The target is a DUF5753 domain-containing protein from Streptomyces.

Target sequence: MTRQAIIHEAALRIEFGGTATTRAQLAHLLELSERDHIGLRVIPFKRGRFPGSGQSVVYATAAVPQLDTVELDATHGPEFLDTDIQLAKYRAQLDGLTDRALTPEESREFISEIARQL

Starting binder sequence: SSEKLEEFRELLEQIIENPEETTKEDMKELLTLLSDVRNESFNPASYDDTFDAALSSMIREFGIISLDLR

Computed backbone of the complex, before any changes:
């Protein structure tokens, strides 16, 4: 299984549990980003807009294309999107964000600098 | 919780090992378990590198995850 994550700089700066907790979370994120099969890319503020509605998005690619699924966390629980049109929209969004994002190595340096500044 | 993470891992392994038997309901259940793990990962005392709980909690509002189950 391969996991790719694209996050905006804003997500790295939100201190939900205070500074020490946030620093620990960023350190853990850095460790995970170095594992095989995990890719992590950051979009800095100056490189583009945040993702859509402020909800997390999961694009799951299955072995059978008909089972590809997008999951959105809505206030009421998860919502699932699996029509060809919906999937194409989110795939295009994912590709566009990947093109604007920092490389994985640049992203690790970016996260490390944020953690240092806390 | 560790319960949801274990359920997620077991189902994920089933899907990866038996892709021809996977249903849409299996995909929805997998993604529901993932959503539950993400919502539980806001508790700092439960850092868990299984399924990248920290990653999930940090991208909840401003991120996209791509899972390739092929």

All structures and binding effects below are computed estimates that experiments would have to confirm.

## Trial 1: F42->W

In the starting design, which is the first reference, loop residue F42 rests against target F16. The F42->W variant is predicted to perform on par with the reference and is not kept. The larger ring finds no stable target contact, suggesting that the F16 contact contributes little.

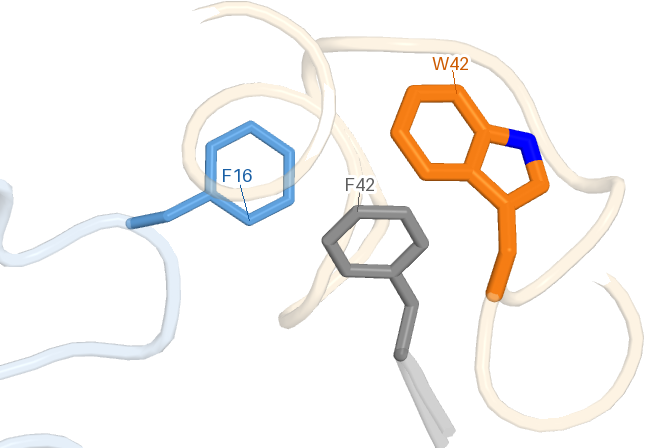
F42->W near target F16, with the old side chain gray, the new one orange and target residues blue. Dashes in these pictures mark polar contacts in a single prediction; the text goes by what most predictions agree on, which may be fewer bonds.

## Trial 2: F51->Y

F51, in the binder's third helix, lies against target R3. The predicted effect of F51->Y on binding is neutral, and the reference stands. Tyrosine adds contacts with target L32 and I38, but losses elsewhere, including binder R60's backbone hydrogen bond to target S56, may offset them.

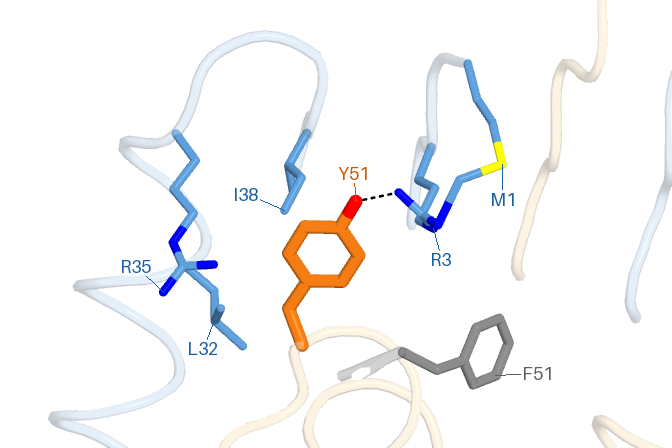
F51->Y near target R3, L32 and I38, with the old binder superimposed on the new pose.

## Trial 3: D49->E

Binder loop residue D49 only grazes target H28 and L32. The D49->E variant may well bind as tightly as the reference and is not retained. The longer acid merely brushes target L32 and R35, so it probably remains too peripheral to matter.

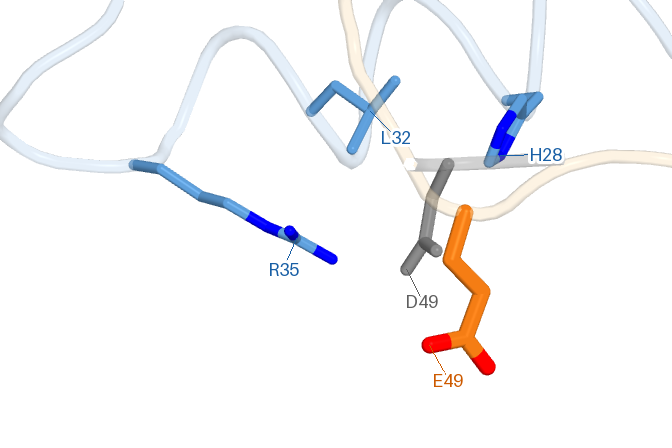
D49->E near target H28, L32 and R35.

## Trial 4: F51->E

This mutation replaces the binder ring beside target R3 with an acid. The variant is predicted to perform far better than the reference and replaces it. E51 forms a salt bridge with target R35, hydrogen-bonds to H37 and lies against H37 and I38. Neighboring contacts also shift, and binder D68 gains a backbone hydrogen bond to target R3. A carboxylate likely complements the R35/H37 patch as neither uncharged ring can.

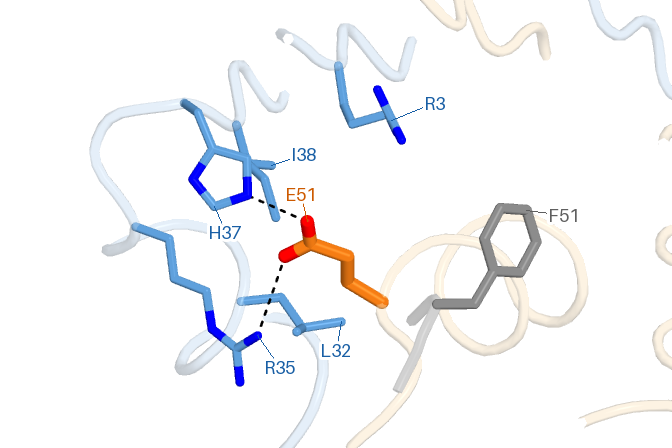
F51->E near target R35, H37 and I38.

## Trial 5: E61->M

E61, in the loop before the binder's strand, lightly contacts target G54 and S56. The predicted effect of E61->M is unfavorable, so it is discarded. Methionine reaches target I14 and F16 and makes a backbone hydrogen bond with Q55. However, binder I59 loses target I7 and binder I64 loses target F50, which may outweigh the gains.

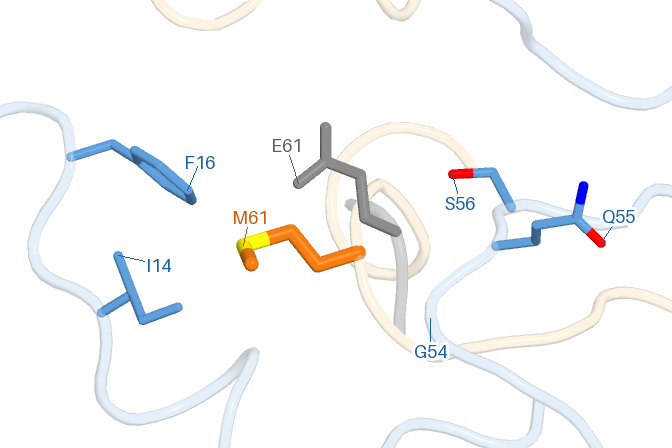
E61->M near target I14, F16 and Q55.

## Trial 6: I64->V

Binder strand residue I64 shares a backbone hydrogen bond with target I6 and nestles against I6, F50, V57 and L94. The I64->V variant may well bind as tightly as the reference, which stays. The shorter valine keeps the hydrogen bond but no longer packs against I6 or F50. New contacts, from binder R38 to target S56 and binder P44 to target T21, may compensate.

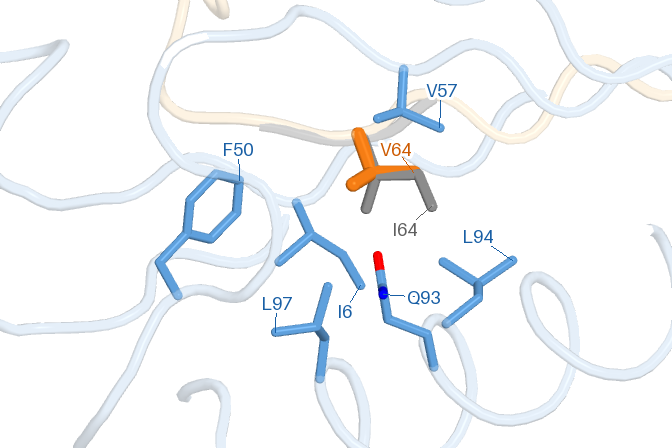
I64->V near target I6, F50, V57 and L94.

## Trial 7: Y47->F

Binder loop residue Y47 has only a glancing contact with target H28. The Y47->F variant is predicted to outperform the reference and becomes the new one, retaining E51. Phenylalanine, which lacks the hydroxyl, is just as marginally in touch with H28, so the contacts do not explain the gain.

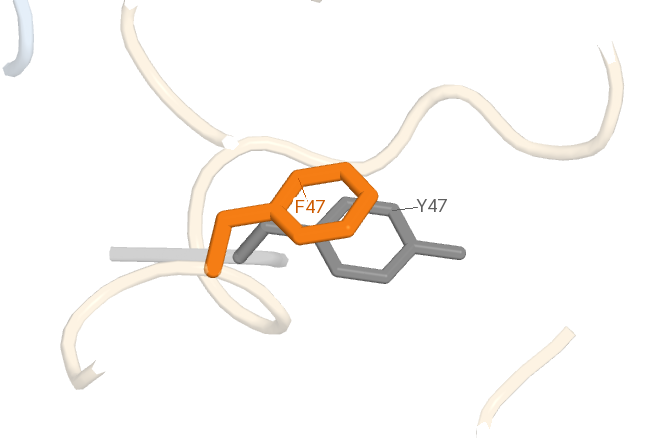
Y47->F, with no target residue near enough to be drawn.

## Trial 8: I64->V

This mutation is repeated with F47 present, where binder I64 contacts target I6, V57 and L94. Its predicted effect is now unfavorable, and I64 stays. Valine again gives up packing against I6, this time without gains elsewhere, and binder D68 loses its hydrogen bond to target R3. Isoleucine probably fills this hydrophobic site more fully, though the cost of shortening it appears to depend on context.

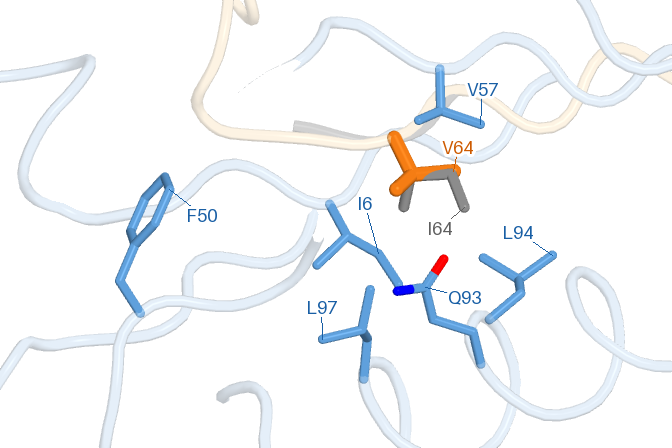
I64->V near target I6, V57 and L94.

## Trial 9: S35->R

S35, in the binder's second helix, hydrogen-bonds to target D73. The S35->R variant is expected to bind far less tightly than the reference and is dropped. Arginine forms a salt bridge with D73 and presses against target G77 and P78, while binder N39 and D68 lose hydrogen bonds to target D73 and R3, respectively. Binder R38 already pairs with D73, so another long, positive side chain may crowd the site.

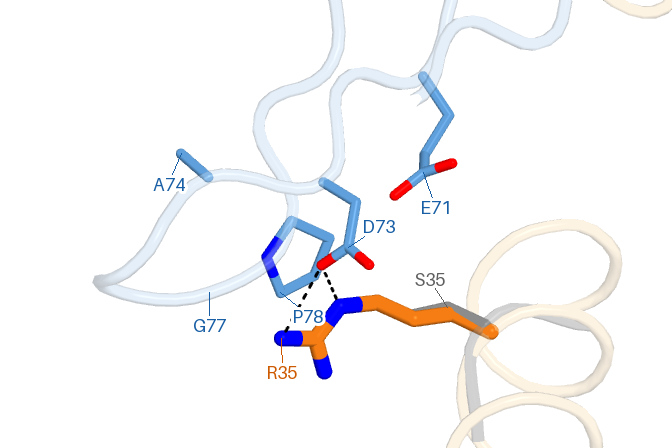
S35->R near target D73, G77 and P78.

## Trial 10: I65->L

Binder strand residue I65 makes backbone hydrogen bonds with target V57 and Y59. The I65->L variant is predicted to match the reference and is not adopted. Leucine preserves those bonds and adds a contact with target A5, while binder E51 loses its packing against target R35. Backbone pairing seems to matter more here than side-chain branching.

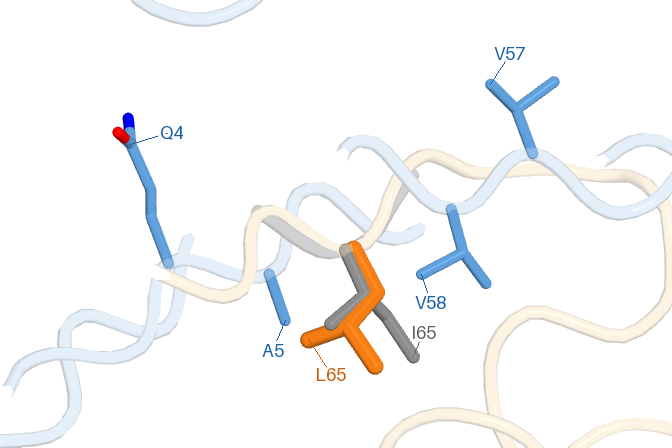
I65->L near target A5 and V57.

## Trial 11: F62->Y

Binder loop residue F62 forms backbone hydrogen bonds with target H8 and G54 and sits against A10, I14, F50 and G54. The predicted effect of F62->Y is unfavorable, and the reference is unchanged. Tyrosine gains target A11 but loses F50 and G54, and the binder's L34 and D68 lose their links to target V58 and R3. The added hydroxyl may be hard to accommodate in this largely nonpolar space.

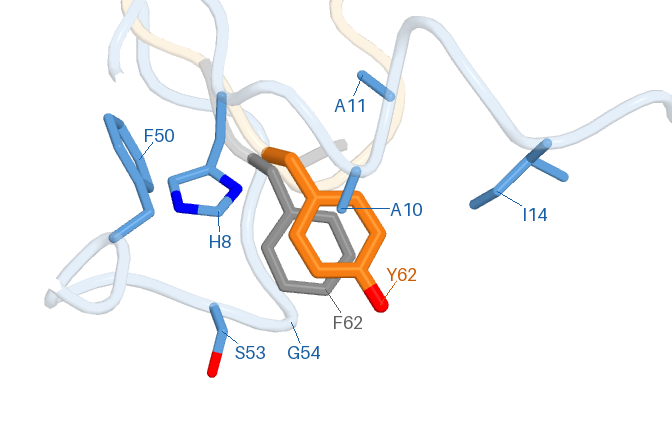
F62->Y near target H8, A10, A11, I14, F50 and G54.

## Trial 12: F62->G

This mutation removes the binder side chain that meets target A10, I14, F50 and G54. The variant is expected to bind far more tightly than the reference and succeeds it, keeping F47 and E51. Glycine itself hardly engages the target, but its neighbors do: binder M58 gains target I7, E61 gains I14, and G63 adds a backbone hydrogen bond with Q55. Although some contacts disappear, including binder I59 with target I7, less bulk and a more flexible backbone plausibly let the loop settle better.

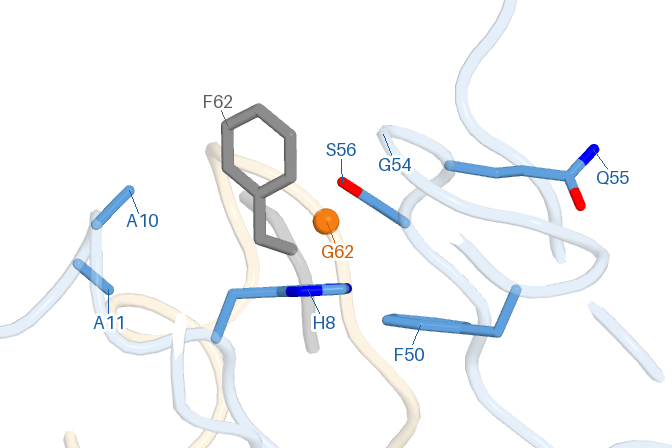
F62->G near target H8, G54, Q55 and S56.

## Trial 13: L67->K

Binder strand residue L67 lies against target R3 and V58 and makes backbone hydrogen bonds with Y59 and T61. The L67->K variant is predicted to perform far worse than the reference and is rejected. The complex cannot be modelled reliably, so its contacts are uncertain. A positive charge beside R3 and the nonpolar V58 may be poorly tolerated.

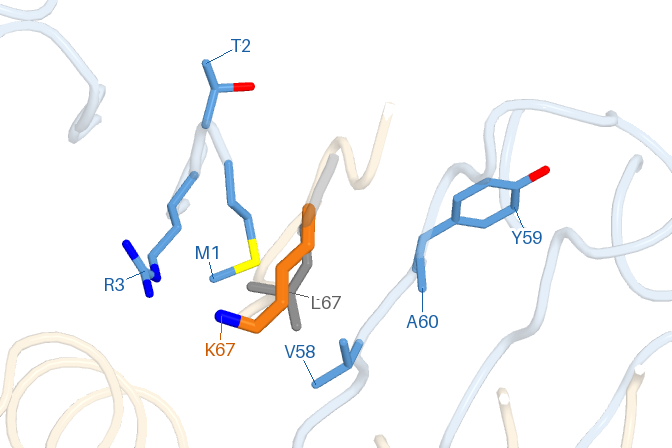
L67->K near target R3, V58 and Y59.

## Trial 14: P19->Q

P19, in the loop after the binder's first helix, only brushes target A63. The predicted effect of P19->Q is strongly unfavorable, so proline stays. The binder adopts a different pose, with Q19 faintly contacting target M1 and R3. Proline's rigidity may help hold the binder in shape, which would explain a large effect from so peripheral a residue.

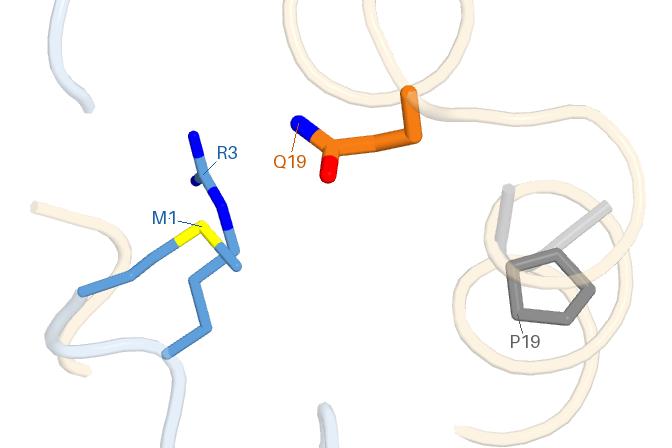
P19->Q near target M1 and R3, with the old binder superimposed on the new pose.

## Trial 15: D48->N

Binder loop residue D48 makes marginal contact with target H28. The D48->N variant may well bind as tightly as the reference and is not carried forward. Asparagine is equally detached from H28, suggesting that the charge here matters little.

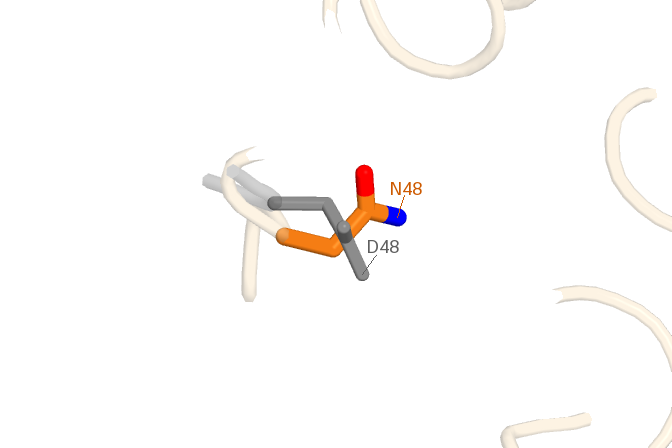
D48->N, with no target residue near enough to be drawn.

## Trial 16: E61->R

With G62 in place, binder E61 rests against target I14. The E61->R variant is predicted to perform worse than the reference and is set aside. Arginine extends to target A11 and F16, and other contacts appear, while binder R70 loses target A63. These changes do not readily explain the decline. Both methionine and arginine remove a negative charge, which may be useful at this position.

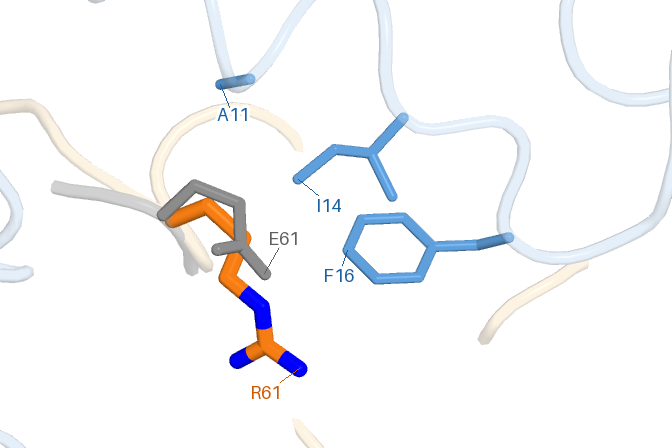
E61->R near target A11, I14 and F16.

## Final design

The best design is the reference from trial 12, carrying Y47->F, F51->E and F62->G. It is predicted to bind far better than the starting design, with a confidently modelled interface.

Final binder sequence: SSEKLEEFRELLEQIIENPEETTKEDMKELLTLLSDVRNESFNPASFDDTEDAALSSMIREGGIISLDLR

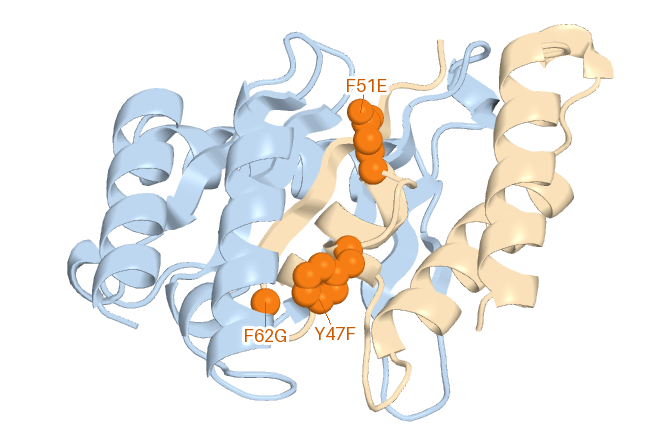
The final complex, with the target pale blue, the binder pale orange and the side chains that differ from the start as orange spheres.

## What the predictions favor

The predictions favor a binder strand, residues 63–68, whose backbone pairs with target T2, Q4 and I6 on one side and Q55, V57, Y59 and T61 on the other. It is best served by hydrophobic side chains: isoleucine at 64 against target I6, V57 and L94, isoleucine or leucine at 65, and leucine at 67. The preceding loop favors glutamate at 61 and glycine at 62.

In the third helix, an acid at 51 suits target R35 and H37. Binder D52 pairs with target R3, and M58 covers target I7, A11, L12 and L29, though neither was varied. In the second helix, a small polar residue at 35 is favored alongside R38 and N39 at target D73, while the unvaried L31 contacts target A60, T69, E71 and F80. Phenylalanine is preferred at binder position 47 for unclear reasons, and the substitutions tried at 42, 48 and 49 make little difference.

The predictions disfavor lysine at binder position 67, arginine at 35, an aromatic ring at 62, methionine or arginine at 61, and glutamine in place of P19. Valine at 64 is neutral at best. Additional contacts are not enough on this target, as the modelled gains at one residue often come with losses elsewhere.